Researcher: The target is the protein-export protein SecB from Aeromonas hydrophila subsp. hydrophila: MAEEINNQEVQPEFHIQRVYTKDVSFEAPNTPHIFQKEWQPDVKLDMDTKTNILADSVYEVVLTLTVTCKLETETAFLCEVQQAGIFTIGNLPEPQLAHCLAAFCPNILFPYAREAVSNLVSKGSFPQLNLAPVNFDALFAQHMAQAQAQQATAEA

The starting minibinder is: GSHSSEYSPEELEEMRAELKAEIRELLEELGPKNPYVEALLEFMLYMVEYVSNESFEEIYPHFAAIIEQLAQ

A model of the two together, with the target as the first chain:
């Protein structure tokens, strides 16, 4: 094993330490009669991102994905997944770190959250959903809104 | 010493150069239209330029996926 020389922290570093499902919920409140309805799904997808600093250069990012599926006005199912990862992110200037935490890390977590949703939908005996690719504008806008809300609360 | 990298340093340099070219092309096309996409692409360009080879190998498939999505 090559001996580690004290690497200068000048190079940015990025490592995925762990990816895990933190929480799941699934409800199908109108079974069994909902199965008799024509499958014309109206799907709403909501995303939320939370970041926790665990140590110097070590972060937990939690992506919450909420999926509501309706047939006309009646709920077929409601599904929520909290998908998390632990990331080591070193030597990034603050603007790049903010984008990394707000956009890049959630992009890594999204396929796992999507798989978890797909598995739950399948277990509910509903047809598969093809979730749209992550909307980076929506994720960044949500991050900015959350940062502004946290700033206002802390100052109040 | 021995490590489990899939790529030689020369291959990684070529992969970085190719990825930077793709990011710059998208940045010229999409950056003026959407400031959030501009910021993401600038972040990606920074990372491809400066990260260590070990970190680059780790981020590469994720960056490639983002580029594919944006190019649609």
């Amino acid at each position: 094993m090559a001996e580690e020389i004290n690497n200068q922290e000048v190079q940015p570093e990025f490592h995925i330490q762990r990816v895990y499902t933190k929480d799941v919920s699934f409800e199908a409140p109108n079974t069994p009669h909902i199965f008799q309805k024509e499958w014309q799904p109206d799907v709403k997808l909501d995303m939320d991102t939370k970041t926790n600093i665990l140590a110097d250069s070590v972060y937990e990012v939690v992506l919450t994905l909420t999926v509501t599926c309706k047939l006309e006005t009646e709920t077929a199912f409601l599904c929520e997944v909290q998908q998390a990862g632990i990331f080591t992110i070193g030597n990034l200037p603050e603007p790049q770190l903010a984008h990394c935490l707000a956009a890049f890390c959630p992009n890594i977590l999204f396929p796992y959250a999507r798989e978890a949703v797909s598995n739950l939908v399948s277990k509910g005996s509903f047809p598969q959903l093809n979730l749209a690719p992550v909307n980076f504008d929506a994720l960044f806008a949500q991050h900015m809104a959350q940062a502004q809300a946290q700033q206002a609360t802390a100052e109040a | 010493g021995s490590h489990s990298s899939e790529y030689s340093p020369e291959e990684l340099e070529e992969m970085r150069a190719e990825l930077k070219a793709e990011i710059r092309e998208l940045l010229e096309e999409l950056g003026p239209k959407n400031p959030y996409v501009e910021a993401l692409l600038e972040f990606m360009l920074y990372m491809v330029e400066y990260v260590s080879n070990e970190s680059f190998e780790e981020i590469y498939p994720h960056f490639a996926a983002i580029i594919e999505q944006l190019a649609q």

Modeller: All structures and binding effects here are computed estimates that await experimental confirmation.

Researcher: Would E58F, I59M and H62V hurt how this binder sticks to the target?

Modeller: No, they are predicted to have no real effect, although the binder sits differently. Its Glu58 hydrogen-bonds to target His15 and the Ile16 backbone, whereas Phe58 lies among target residues including Gln96, His99 and Phe140. Binder position 59 trades target Phe14 for His99, and position 62 leaves Phe104 and Ile108 for Leu92 and Gln96. The new contacts may offset the lost ones. The starting design remains the running best.

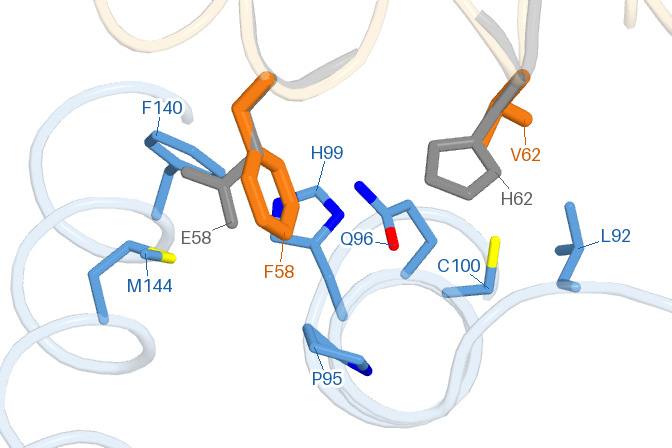
E58F and H62V near target Leu92, Gln96, His99 and Phe140, with the old binder laid onto the new pose, old side chains gray, new ones orange and target residues blue. In every panel, a dashed line is a polar contact in that particular model; the discussion ignores those that don't recur across predictions.

Researcher: I'm deciding whether to order the L40Q, E54R, I66M variant. Should it bind better or worse than the running best?

Modeller: Better; predicted binding improves. Binder Leu40 grazes target Ala103, while Gln40 grazes His99. Binder Arg54 keeps the contact with target His15, and Met66 those with Phe104 and Asn107. Flexible methionine may fit there better than branched isoleucine, but these similar contacts don't reveal which change helps. All three carry forward.

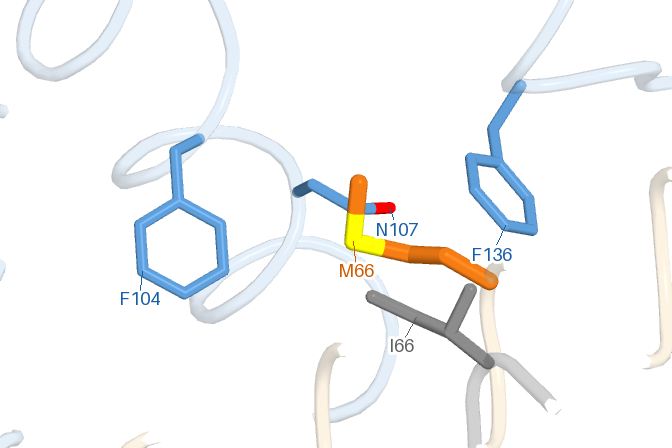
I66M beside target Phe104, Asn107 and Phe136.

Researcher: Do H3Y, S52N, L70I and A71R weaken or strengthen binding?

Modeller: Neither; predicted binding is steady. Binder Asn52 retains Ser52's backbone hydrogen bond with target Pro12, but positions 52 and 55 stop hydrogen-bonding to target Glu13. A new bond from binder Gln40 to target Asp137 may compensate. The other new side chains make no lasting target contact, and nothing is kept.

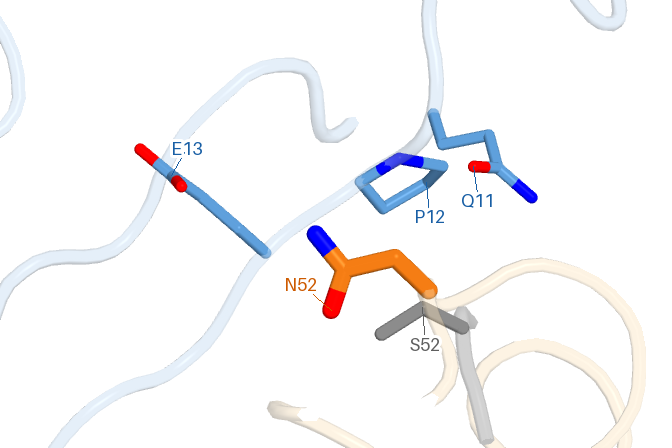
S52N beside target Gln11, Pro12 and Glu13.

Researcher: Does the Y36D, S52N, A65I variant outperform the running best?

Modeller: No, they are predicted to perform alike. Binder Tyr36 rests against target Ala141, Met144 and Ala145, while the shorter Asp36 meets Asp137. Binder Asn52 again lacks the bond to target Glu13, and Ile65 makes no stable contact. The ring at 36 appears dispensable, but the running best stands.

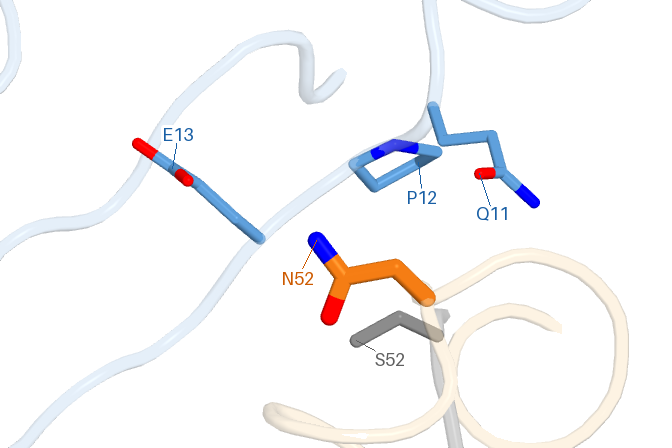
S52N with target Gln11, Pro12 and Glu13.

Researcher: Is the A39N, E58I, Q69D variant an improvement?

Modeller: No, it's predicted to be on par, so it isn't kept. Binder Ile58 lies along target Phe14, His15 and Ile16 without glutamate's hydrogen bonds, so nonpolar contact may substitute for them. Binder position 39 still only brushes target His99, and Asp69 loses Gln69's contact with target Phe136.

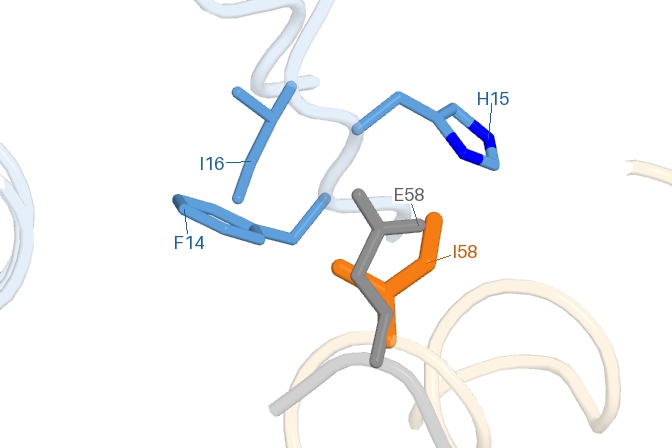
E58I along target Phe14, His15 and Ile16.

Researcher: How would you describe the impact of Y50K, S52N and R54E on binding?

Modeller: Negligible, by prediction. Binder Lys50 touches target Pro12 as tyrosine does, perhaps through its hydrocarbon stem. Binder Asn52 drops the bond to target Glu13, and Glu54 only skims His15. Since restoring glutamate is tolerated here, Arg54 may not be essential to the earlier gain. The running best is unchanged.

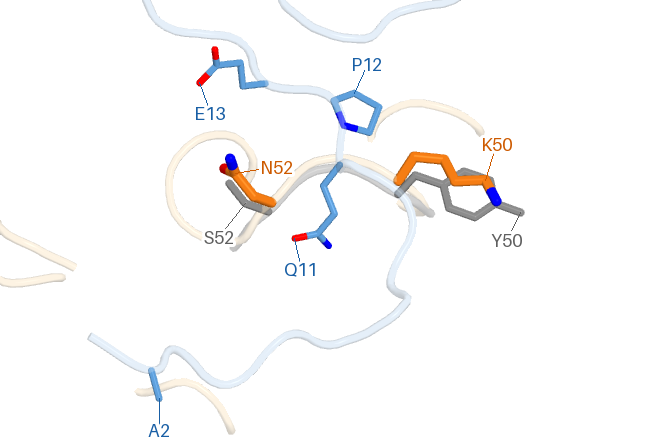
S52N and Y50K near target Gln11, Pro12 and Glu13.

Researcher: Would Q40E, Y50E, A64K and Q69D hurt binding?

Modeller: No, little effect is expected. Binder Glu40 still grazes target His99, Glu50 still meets Pro12, and Lys64 has no firm contact. Binder Asp69 leaves target Phe136 and sits near the likewise negative Asp137, with no evident net penalty. These changes are left behind.

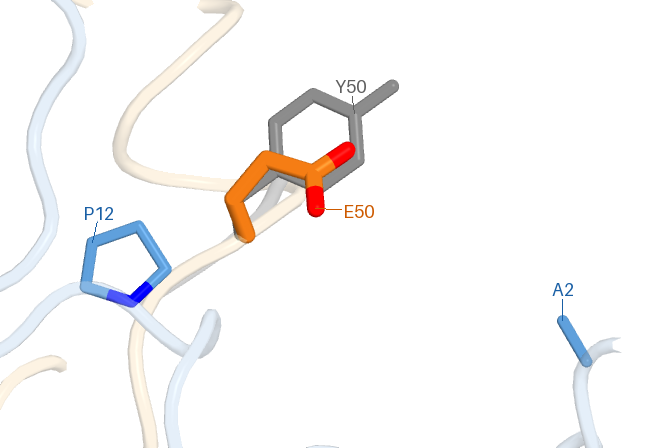
Y50E with target Ala2 and Pro12.

Researcher: If I order the F43Y, Y50T, V51I variant, should I expect better or worse binding?

Modeller: Far worse; predicted binding drops sharply, and the variant is discarded. Binder Tyr43 meets the same target residues as Phe43: Gln96, His99, Cys100 and Phe104. Binder positions 50 and 51 stay against target Pro12, though Met47 loses Phe14. These contacts don't explain so large a drop. The added hydroxyl at 43 may be costly to bury, or Ile51 may crowd the binder's loop, but neither is tested alone.

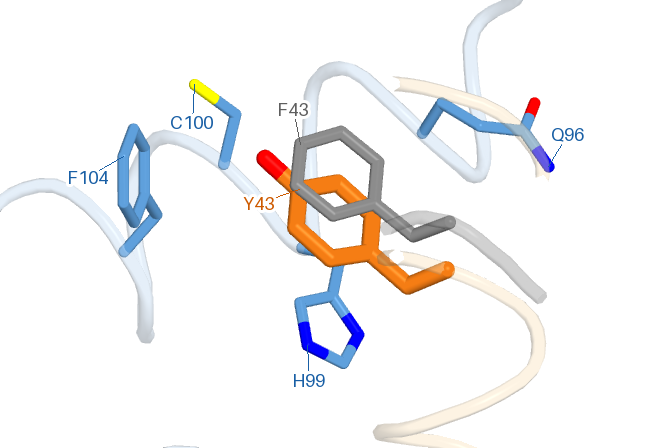
F43Y among target Gln96, His99, Cys100 and Phe104.

Researcher: Do M47W, Y50M and Q69N weaken or strengthen binding?

Modeller: They are predicted to weaken it greatly. Binder Met47 touches target Phe14 and Leu92, and Trp47 adds Pro12 and Glu13. However, binder Phe43 and Tyr46 both lose target Gln96, and Tyr46 also loses Pro93, suggesting that the bulky tryptophan props their helix away. Binder Met50 keeps target Pro12, while Asn69 loses Phe136, so the cause may be shared. None is kept.

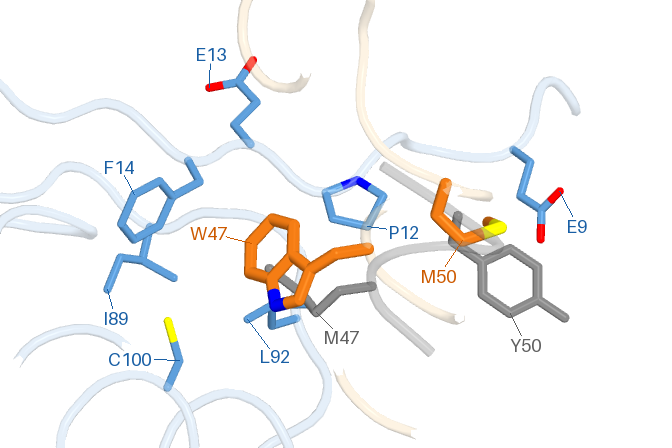
M47W and Y50M near target Pro12, Glu13, Phe14 and Leu92.

Researcher: Does the Q40N, H62Y, L70R variant outperform the running best?

Modeller: No, their computed binding is alike. Where binder Gln40 only brushes target His99, Asn40 hydrogen-bonds to it and to Asp137. Binder Arg70 turns a faint contact with that aspartate into a salt bridge, and Tyr62 keeps histidine's place against target Ile16, Phe104 and Ile108. The polar gains may merely repay the cost of displacing water. The running best stays.

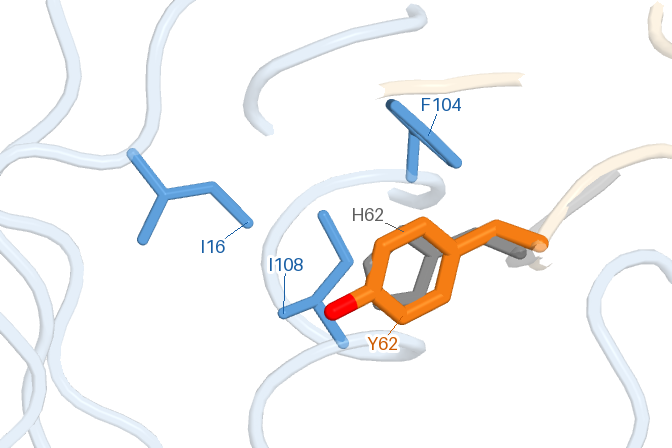
H62Y against target Ile16, Phe104 and Ile108.

Researcher: Is the A17E, A39S, S52N variant an improvement?

Modeller: No, it's modelled as on par and isn't adopted. Binder position 17 stays out of contact, and Ser39 lightly touches target Phe140 as well as His99. Binder positions 52 and 55 again lose their bonds to target Glu13, while Gln40 gains one to Asp137, possibly an even trade.

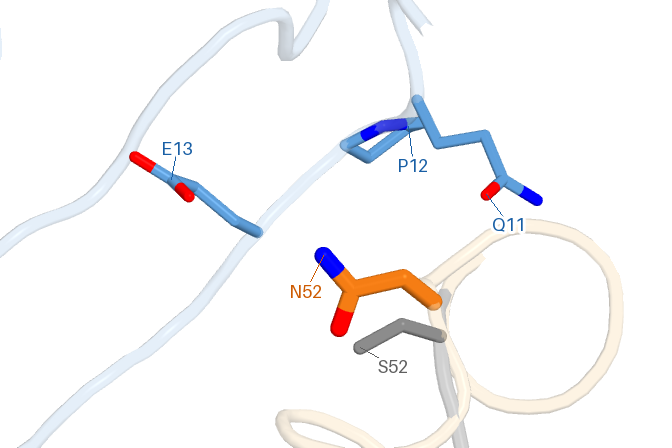
S52N next to target Gln11, Pro12 and Glu13.

Researcher: How would you describe the impact of A39S, F63M and A65I?

Modeller: Slightly positive, by prediction. Binder Ala39 hardly reaches target His99, whereas Ser39 rests against Asp137. Binder Met63 keeps phenylalanine's contact with target Phe104, and nearby Met66 now also reaches Ile108. Binder Ile65 has no stable contact, and some contacts elsewhere disappear, including binder Met47 with target Leu92. The helices may settle a little better, though no single change can be credited. All three enter the running best.

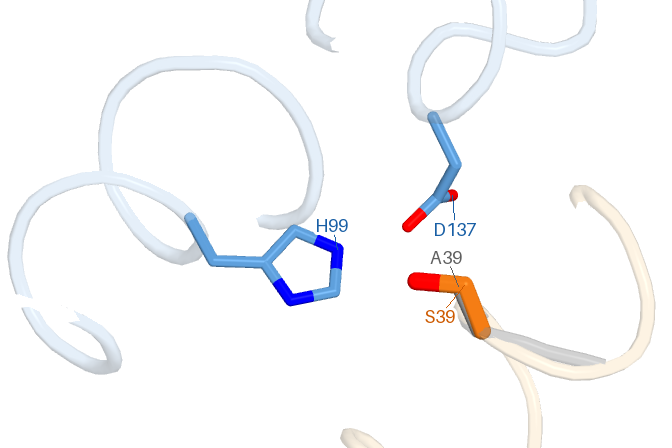
A39S near target His99 and Asp137, with the old binder laid onto the new pose.

Researcher: Do V37I, Y50M and S52N weaken or strengthen binding?

Modeller: Neither; computed binding holds steady, so they are set aside. Binder position 37 still skims target Asn135, Met50 stays on Pro12, and Asn52 gives up the Glu13 bond. Y50M being tolerated here suggests that it did not drive the large drop in the step containing M47W.

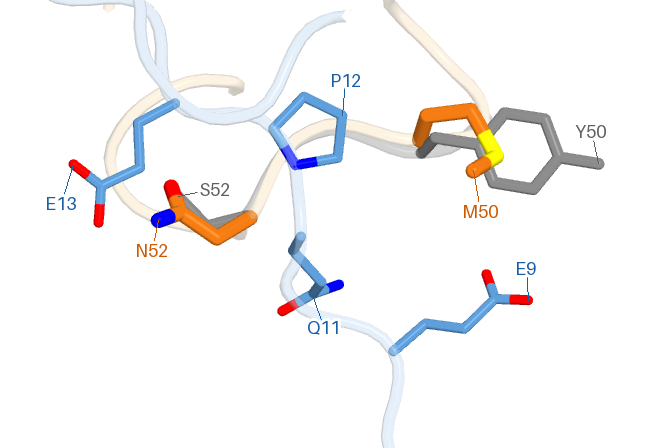
S52N and Y50M near target Gln11, Pro12 and Glu13.

Researcher: Would E29V, S52N, A64K and Q69E hurt how the binder sticks?

Modeller: No, they are actually predicted to help slightly. Binder Gln69 only grazes target Arg114, while the negative Glu69 forms a salt bridge with it. That is a plausible, unproven source of the gain, since binder Val29 and Lys64 make no lasting contact, and S52N, which again loses the bond to target Glu13, appears in several neutral steps. All four carry forward.

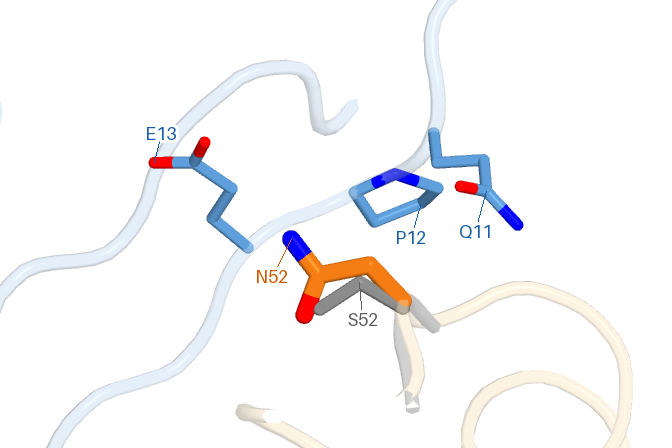
S52N alongside target Gln11, Pro12 and Glu13.

Researcher: I'm considering ordering the V37I, S39A, Y50E, E69D variant. Should it bind better or worse?

Modeller: Neither, it's predicted to be about the same. Binder Asp69 preserves the salt bridge to target Arg114, so either acid seems to reach. Binder Ala39 has less contact with target Asp137 than serine does, while Ile37 still brushes Asn135 and Glu50 stays against Pro12. The running best stands.

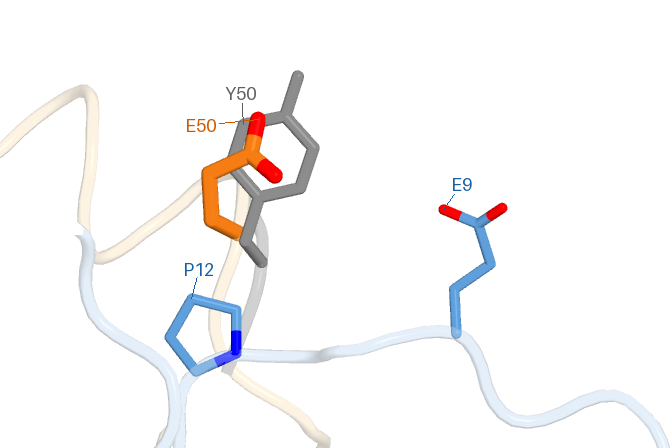
Y50E near target Glu9 and Pro12.

Researcher: Do N52S, R54S and I67M weaken or strengthen binding?

Modeller: Neither; modelled binding is steady. Binder Ser52 and Ser55 regain hydrogen bonds to target Glu13, while Ser54 gives up most of arginine's contact with target His15. Binder position 67 stays out of contact. The Glu13 bonds seem to add little, perhaps because water competes for them. Nothing is carried forward.

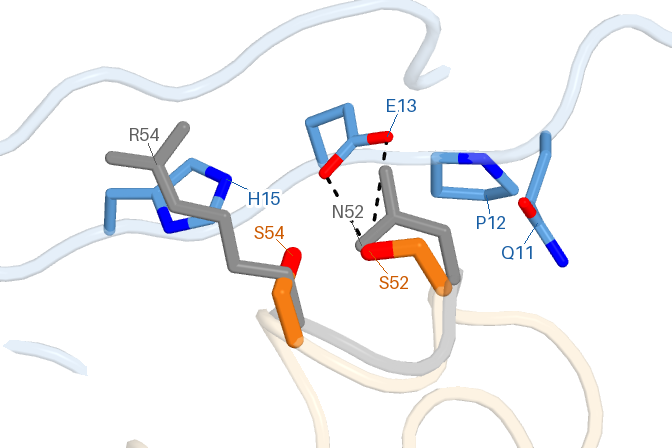
N52S and R54S beside target Gln11, Pro12, Glu13 and His15.

Researcher: Does the M47V, R54Y, M66Q variant outperform the running best?

Modeller: No, it's predicted to underperform by a wide margin. The short binder Val47 loses methionine's contacts with target Phe14 and Phe104. Polar Gln66 keeps target Asn107 but loses Phe104 and Ile108. Binder Tyr54 still meets target His15, though Asn52 loses its backbone bond with Pro12. Stripping nonpolar cover from target Phe104 is a likely cause, and new hydrogen bonds elsewhere don't make up the loss. The variant is dropped.

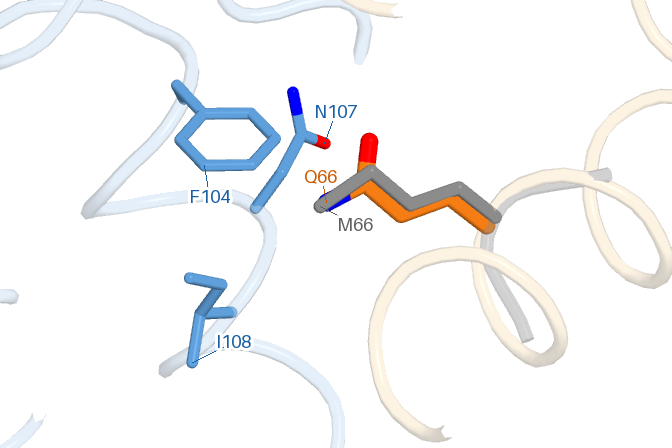
M66Q beside target Phe104, Asn107 and Ile108.

Researcher: Is the Y36T, R54T, E69Y variant an improvement?

Modeller: No, it's predicted to be on par. Binder Thr36 loses tyrosine's contact with target Ala141 but hydrogen-bonds to Asn135, and Thr54 stays against His15. Binder Tyr69 replaces the salt bridge to target Arg114 with a hydrogen bond and leans on Pro111 and Pro133, apparently a fair exchange. The running best is unchanged.

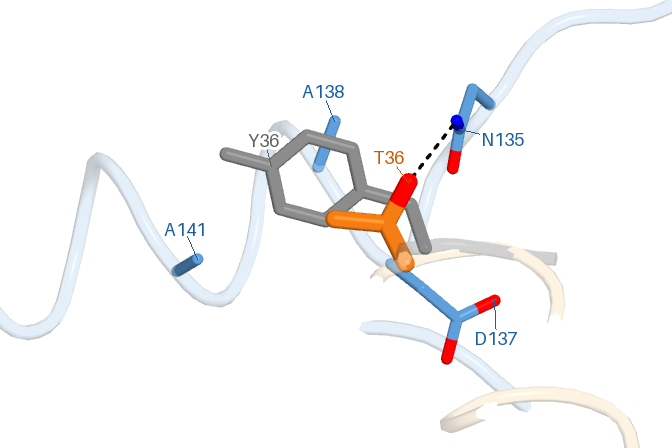
Y36T near target Asn135, Asp137, Ala138 and Ala141.

Researcher: Which design is best overall?

Modeller: The one carrying E29V, A39S, L40Q, S52N, E54R, F63M, A64K, A65I, I66M and Q69E. It is predicted to bind far better than the start, with a confidently modelled interface: GSHSSEYSPEELEEMRAELKAEIRELLEVLGPKNPYVESQLEFMLYMVEYVNNRSFEEIYPHMKIMIEELAQ

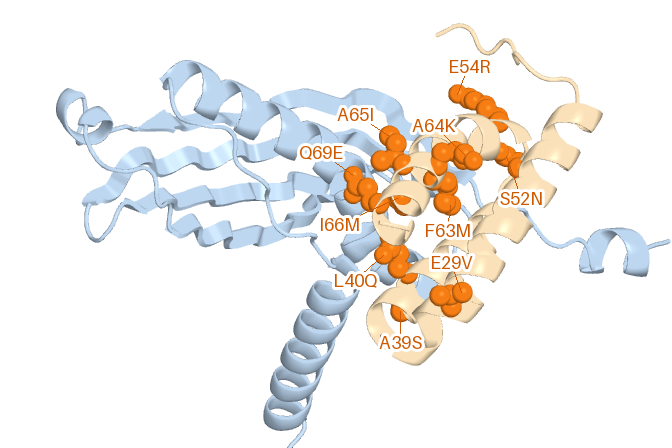
The final complex, with the target pale blue, the binder pale orange and side chains that differ from the start as orange spheres.

Researcher: What does this target want from a binder?

Modeller: The predictions favor well-fitted nonpolar cover over target Phe14, Phe104 and Ile108. Binder Phe43, Met47, Ile59, Met63 and Met66 converge on target Phe104, with a ring at binder position 62, histidine or tyrosine, against Ile16 and Ile108.

Around that core, the favored design hydrogen-bonds to the target backbone: binder position 52 to Pro12, Ser55 to Phe14, and Glu58 to Ile16, although isoleucine is tolerated at 58. Binder position 69 suits a partner for target Arg114, whether an acid or tyrosine. Binder positions 36, 50 and 54 accept varied side chains, and extra polar contacts at the rim often bring no predicted gain.

The predictions argue against making binder position 47 much larger or smaller, making 66 polar, or adding a hydroxyl at 43 while enlarging 51. Each warning is inferred from changes made together, but they all point toward preserving the size and nonpolar character of the core.